# Design review: a minibinder against a Burkholderiales methyltransferase

The target was a methyltransferase from Burkholderiales, possibly a single domain of the protein. Its site was a hydrophobic surface of strands and a helix, bordered by loops and charged residues.

Target sequence: MNVLITNDVHSVLDLGCGDGELLIRLTQHPAFERLFGIDISPVSIAQARDVLHQVCDARETQIELEVASFTASDGRLKGFDAAVLLETLEHIELSNLHLVESAVFGCYRPLNVIITTPNQEYNVLHGMRSCALRHPDHRFEWDRQTFQAWSCGVADRNGYTASFEDIGPVHETLGASTQMAIFKRWKN

Starting binder, 65 residues: RRRRRRRRRRRRRLRALFRRLLAELERFDPKDERFEKYARIIFVFLAIFGDDDARREFRRALRRR

In silico complex, binder last:
């Protein structure tokens, strides 16, 4: 194990938190002091509030939920140890991805950013035609080369490093169904 | 010394939580839409904590399915 890598994370942004499934799992670990979830869907945020109200220990973890977009600068979202974009990037119009970069990597600047998104190359193993998308709400799905090039560009411009992992069973030439980028901040 | 002991306790608690999450996942049929959703959540969780051994263990468990 690399003893120089310490993820002493006590605060997490869940950017596109949906109905709170990641947030509820995060509440199960006592080290988290602050959780903040945002989603553009008022219905999803209402569901997340219901779920988290049932399980939250208010004395141990501060949890905030808002209807908002991670394409906007917001000073309240600065200073978090980690931000997660779990299957949310592909819902942003390509012409607006620069706003995601500015907001998340330029304004919020968490110490760690974790992004997961579909791997377009794997779609053939789901029985899909090459031009099809997995959901009608997706604006794009990227092959690994495109996602990695975008991620490395974002990291270089904003003082982060990026590394990549496959999520799910790995096909020898197509990768996995989901791809993940892990960004670590090195520049203040 | 105090910092090292805190890290060991944190890692034991994390490993216990990871095993509970893995057990939840294993109750789902791999073809269920929820299976992949929960697998992503677990993998992101482990990425947050930077526990490379747990991530490798989880990846191996997924290959068996």
């Amino acid at each position: 194990m690399n003893v120089l890598i310490t993820n002493d994370v006590h605060s997490v942004l869940d950017l596109g938190c949906g109905d709170g499934e990641l947030l509820i799992r995060l509440t199960q670990h006592p080290a988290f002091e602050r959780l903040f979830g945002i989603d553009i869907s008022p219905v999803s945020i209402a569901q997340a509030r219901d779920v988290l109200h049932q399980v939250c220990d208010a004395r141990e973890t501060q949890i905030e939920l808002e209807v908002a977009s991670f394409t906007a600068s917001d000073g309240r979202l600065k200073g978090f140890d980690a931000a997660v974009l779990l299957e949310t990037l592909e819902h942003i119009e390509l012409s607006n991805l620069h706003l995601v970069e500015s907001a998340v990597f330029g304004c919020y600047r968490p110490l760690n950013v974790i992004i997961t998104t579909p791997n377009q190359e794997y779609n053939v193993l789901h029985g899909m035609r090459s031009c099809a998308l997995r959901h009608p709400d997706h604006r794009f799905e990227w092959d690994r080369q495109t996602f990695q090039a975008w991620s490395c560009g974002v990291a270089d411009r904003n003082g982060y490093t990026a590394s990549f992992e496959d999520i799910g069973p790995v096909h020898e030439t197509l990768g996995a169904s989901t791809q993940m980028a892990i960004f670590k901040r090195w520049k203040n | 010394r105090r910092r090292r002991r805190r890290r060991r306790r944190r890692r034991r608690r994390l490993r216990a939580l990871f095993r509970r999450l893995l057990a939840e996942l294993e109750r789902f049929d791999p073809k269920d839409e929820r299976f992949e959703k929960y697998a992503r959540i677990i993998f992101v969780f482990l990425a947050i904590f930077g526990d490379d051994d747990a991530r490798r263990e989880f990846r191996r468990a997924l290959r068996r399915r």

The binder's second helix lay across target V84, I114 and M180, its first ran past target R25 and H29, and its third reached target E165. All structures and outcomes were computed, with effects judged by comparing predicted interfaces, and none was measured. Each mutant was made from and compared with the best design so far, called the parent sequence.

## 1. Positions 24 and 43

Taken together, E to V at position 24 and F to L at position 43 were predicted to loosen binding. Binder E24 had formed a salt bridge with target R25, while binder F43 had rested against target I167 and M180. The mutant could not be placed reliably, and neither mutation could be blamed individually.

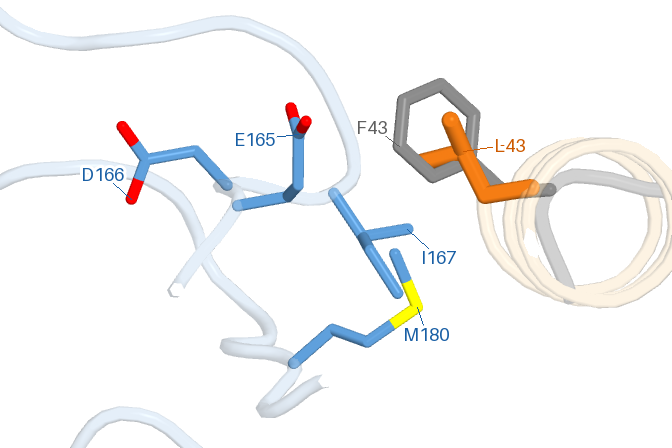
F to L at position 43 near target I167 and M180, with the old side chain gray, the new one orange and target residues blue. These views use one predicted model apiece and draw its polar contacts as dashes; the text counts only contacts that most of the models share.

## 2. Position 55

The R to N mutant at position 55 showed essentially unchanged predicted binding and was set aside. This third-helix residue gave up its salt bridge with target E165 and only grazed target M1. Binder R59, also paired with that glutamate, may have made the bridge dispensable.

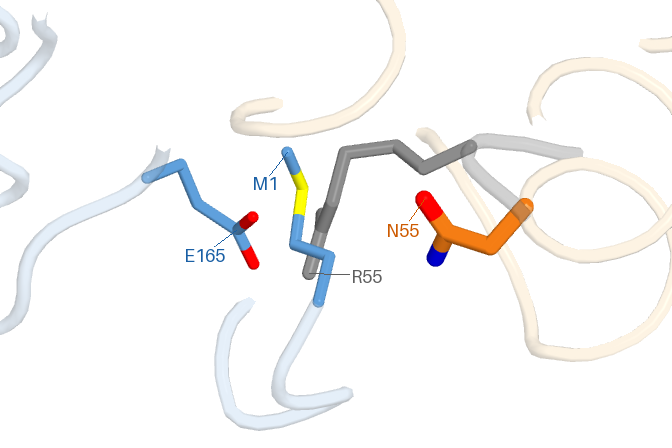
R to N at position 55, with target M1 and E165.

## 3. Position 10

Under R to V at position 10, modelled binding was about the same, and the parent sequence stayed. The first-helix arginine had paired with target D8 and hydrogen-bonded to the backbone of target N7 and V9. Valine made no consistent contact, suggesting that these polar links contributed little overall.

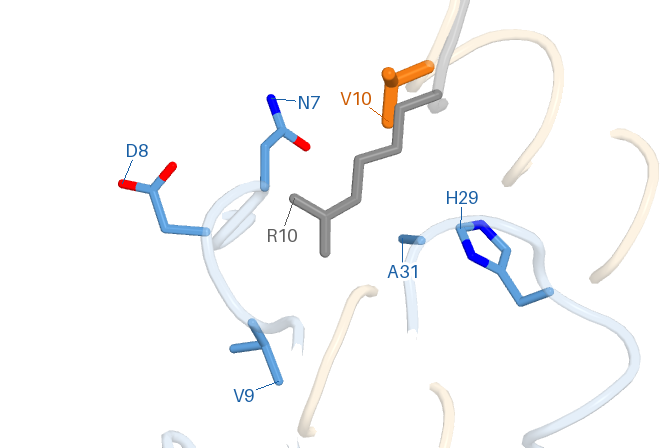
R to V at position 10, near target N7, D8 and V9.

## 4. Positions 24 and 47

In combination, E to D at position 24 and A to S at position 47 were expected to weaken binding. The shorter aspartate lost the salt bridge to target R25. Serine kept target M180 but lost target I114, I182 and a backbone hydrogen bond to target N7. Either the broken charge pair or a hydroxyl on a hydrophobic surface could have been responsible.

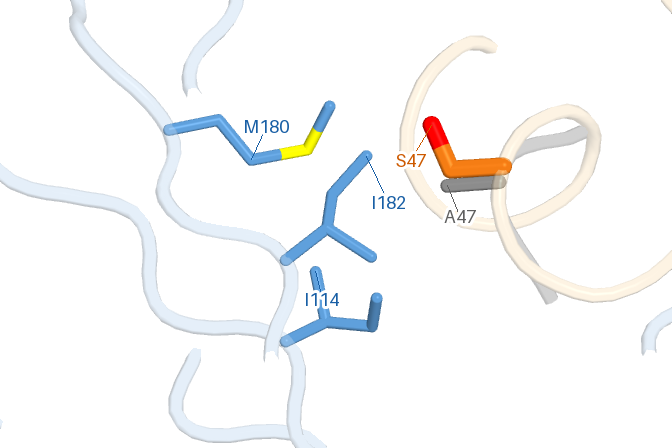
A to S at position 47, near target I114, M180 and I182.

## 5. Position 17

The L to M mutant at position 17 showed similar computed binding and was not kept. Methionine held the first helix's contact with target H29 but let go of target Q28, so this edge appeared to accept either hydrophobic side chain.

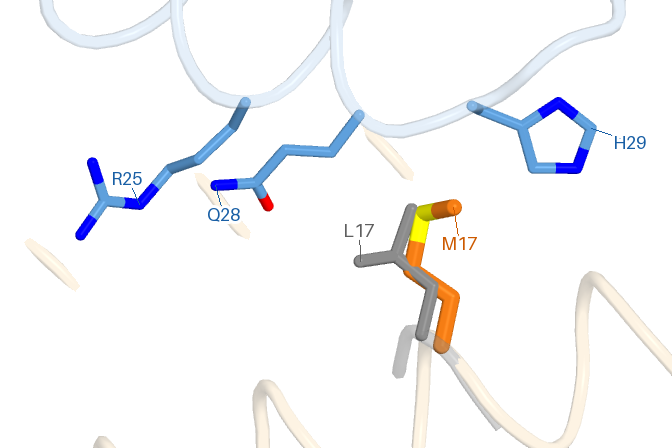
L to M at position 17, near target R25, Q28 and H29.

## 6. Positions 24 and 40

With E to S at position 24 and R to Y at position 40, predicted binding was far worse. Binder R40, on the second helix, had formed a salt bridge with target E87 and a hydrogen bond with target T178. The mutant lacked both that charge and the one facing target R25, and had no reliable bound structure. The two effects were not separated.

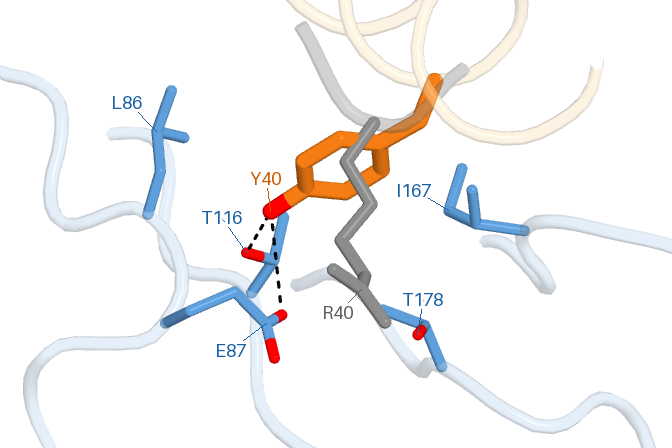
R to Y at position 40, near target L86, E87 and T178.

## 7. Position 48

Taken alone, I to L at position 48 was predicted to tighten binding, and this mutant became the parent sequence. Isoleucine, on the second helix, had touched target V9, F32 and I114, with a backbone hydrogen bond to target N7. Leucine retained only target I114, so the contacts did not explain the gain.

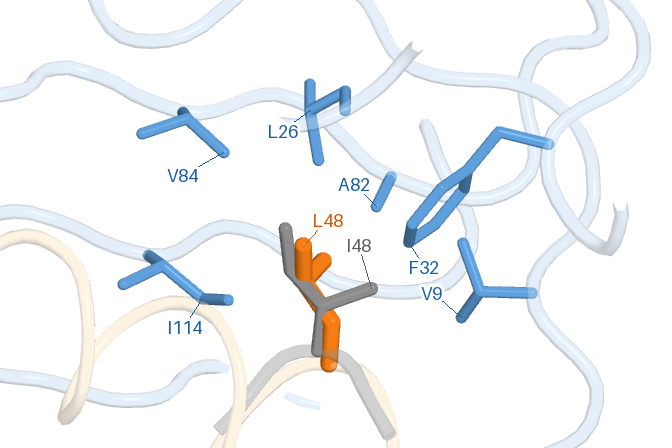
I to L at position 48, near target V9, F32 and I114.

## 8. Position 47

The A to G mutant at position 47 showed little change in modelled binding and was dropped. Alanine's methyl group had sat against target I114, M180 and I182, whereas glycine only brushed the isoleucines. The methyl group therefore seemed optional.

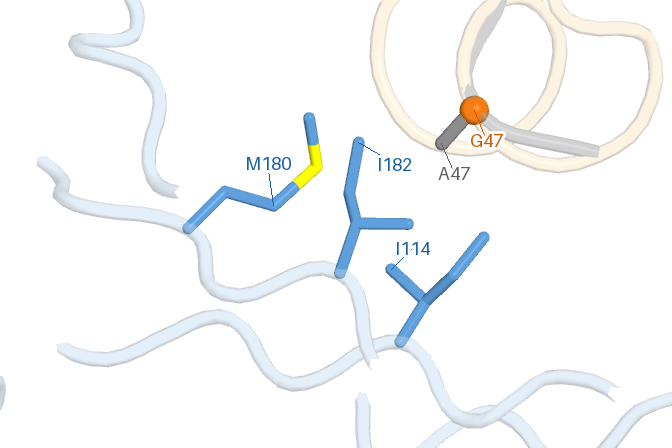
A to G at position 47, near target I114, M180 and I182.

## 9. Position 43

Under F to Y at position 43, predicted binding was largely unaffected, and phenylalanine stayed. Both rings lay against target I167 and M180, and the added hydroxyl found no hydrogen-bonding partner on the target.

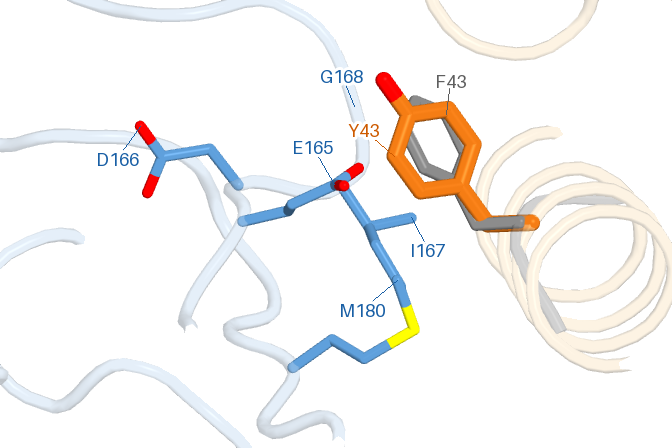
F to Y at position 43, near target I167 and M180.

## 10. Positions 10 and 48

Together, R to L at position 10 and L to I at position 48 were expected to leave binding about as tight, and neither was kept. Binder L10 lost the salt bridge to target D8 and settled against target H29, P30 and A31. Binder I48 regained target N7, V9 and F32. Since isoleucine had earlier fared worse than leucine, position 10 may have compensated.

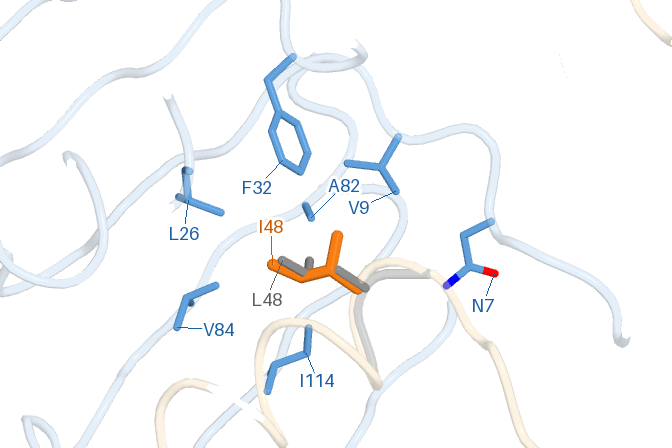
L to I at position 48, near target N7, V9, F32 and I114.

## 11. Positions 37 and 48

The mutant with K to A at position 37 and L to H at position 48 showed greatly reduced predicted binding. Alanine removed the charge that had paired with target E21, while histidine put a polar ring where leucine had met target I114. Burying that ring could have been costly, but no dependable complex emerged and neither mutation was tested alone.

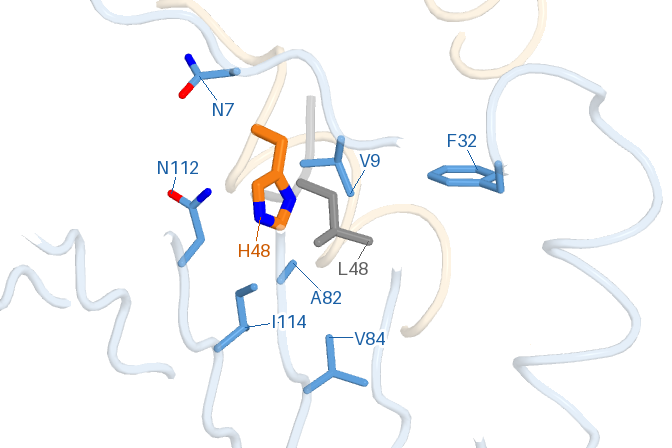
L to H at position 48, near target F32, V84 and I114.

## 12. Position 44

With V to G at position 44, computed binding was worse. Valine had nestled against target L22 and V84, whereas glycine scarcely reached target L22 and L86. The binder shifted, gaining a salt bridge to target D19 and losing the one to target D8. Lost hydrophobic bulk and a more flexible second helix were both plausible causes.

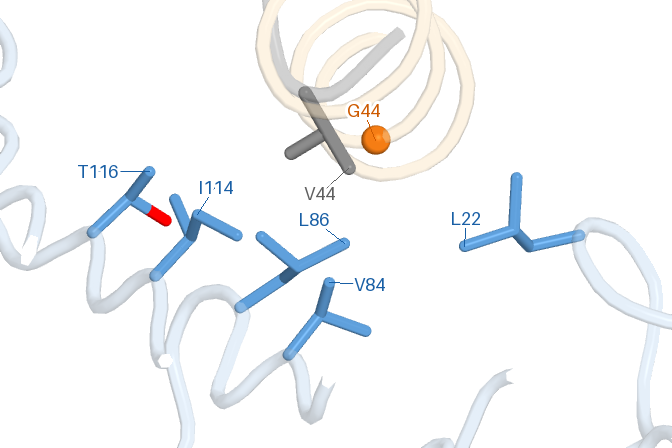
V to G at position 44, near target L22, V84 and L86.

## 13. Position 40

On its own, R to M at position 40 was predicted to weaken binding. Methionine still touched target L86 and E87 and added target T116 and I167, but lost the hydrogen bond to target T178. Extra hydrophobic contact apparently could not replace a positively charged donor beside the target's glutamate.

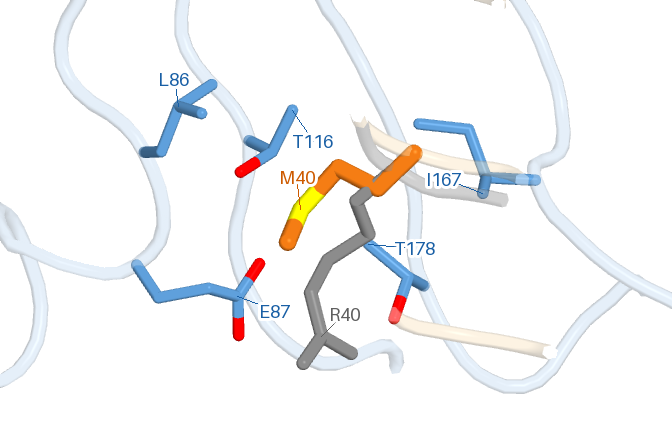
R to M at position 40, near target E87, T116 and T178.

## 14. Position 13

The R to K mutant at position 13 showed comparable modelled binding and was not adopted. Both long, basic side chains reached from the first helix to target P30, suggesting no specific need for arginine.

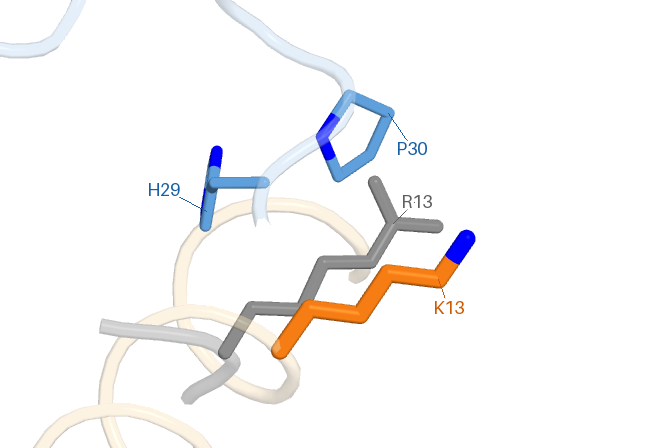
R to K at position 13, near target H29 and P30.

## 15. Position 43

Under F to A at position 43, predicted binding was far better, and the mutation joined L48 in the parent sequence. Despite its size, alanine maintained contact with target I167 and M180. Removing the ring may have let the second helix sit more comfortably against these strands, although the contacts alone did not account for the gain.

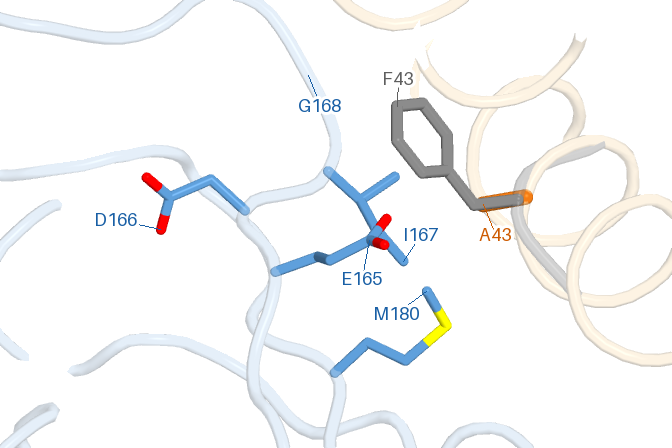
F to A at position 43, near target I167 and M180.

## 16. Position 62

By itself, L to R at position 62 was expected to loosen binding. Arginine kept the third helix's contact with target G168 and added hydrogen bonds to the backbone of target D166 and G168. Elsewhere, binder F49 gained contacts, but binder L48 lost target F32 and the first helix lost backbone hydrogen bonds to target H29. Those losses may have outweighed the gains.

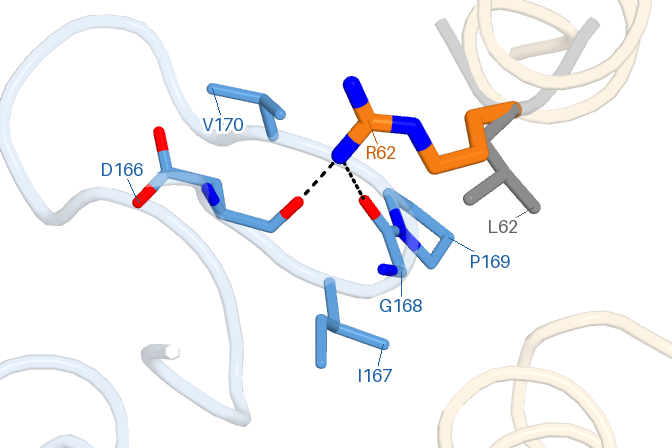
L to R at position 62, near target D166 and G168.

## 17. Positions 1 and 38

The mutant with R to H at position 1 and Y to L at position 38 showed improved predicted binding, and both mutations were kept. Neither terminal residue engaged the target consistently. On the second helix, tyrosine had skimmed target E21 and R25, and leucine skimmed only the latter. These contacts neither explained the gain nor singled out its source.

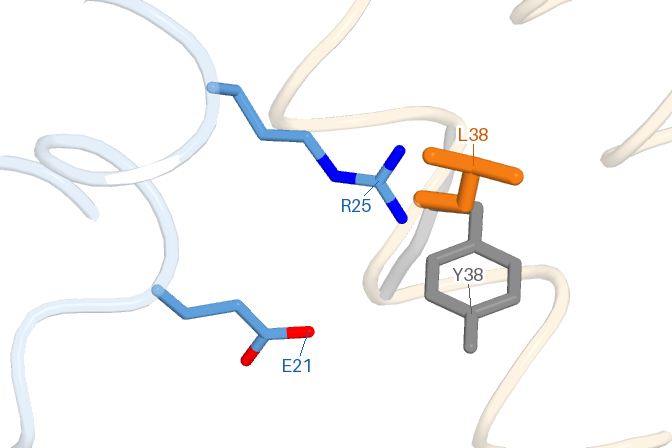
Y to L at position 38, near target E21 and R25.

## What the predictions favored

The best design carried H1, L38, A43 and L48. Its interface was modelled with confidence, and its predicted binding was far better than that of the starting design.

Final sequence: HRRRRRRRRRRRRLRALFRRLLAELERFDPKDERFEKLARIIAVFLALFGDDDARREFRRALRRR

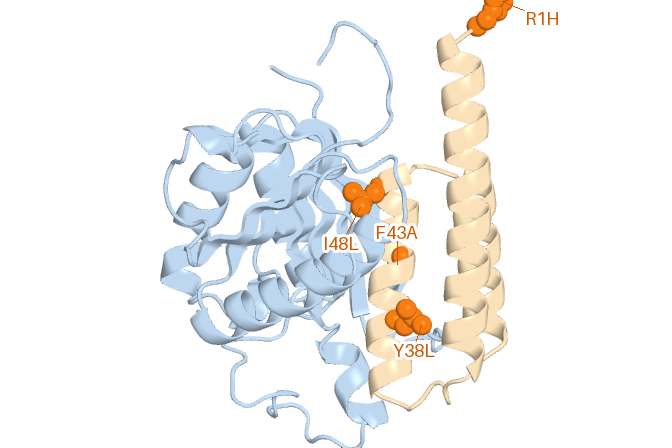
The final complex, with the target pale blue, the binder pale orange and side chains that differ from the start as orange spheres.

The predictions favored an interface carried by the binder's second helix: arginine at position 40 facing target E87 and T178, a small alanine at 43 against target I167 and M180, a hydrophobic valine at 44 against target L22 and V84, and leucine at 48 beside target F32 and I114. Binder positions 10, 13, 17 and 55 tolerated the substitutions tried, and 47 accepted alanine or glycine.

They argued against aromatic bulk at binder position 43, methionine at 40, glycine at 44 and arginine at 62. More tentatively, because the evidence came from double mutants, they favored keeping binder E24 opposite target R25, retaining binder K37, and avoiding polar side chains at binder positions 47 and 48.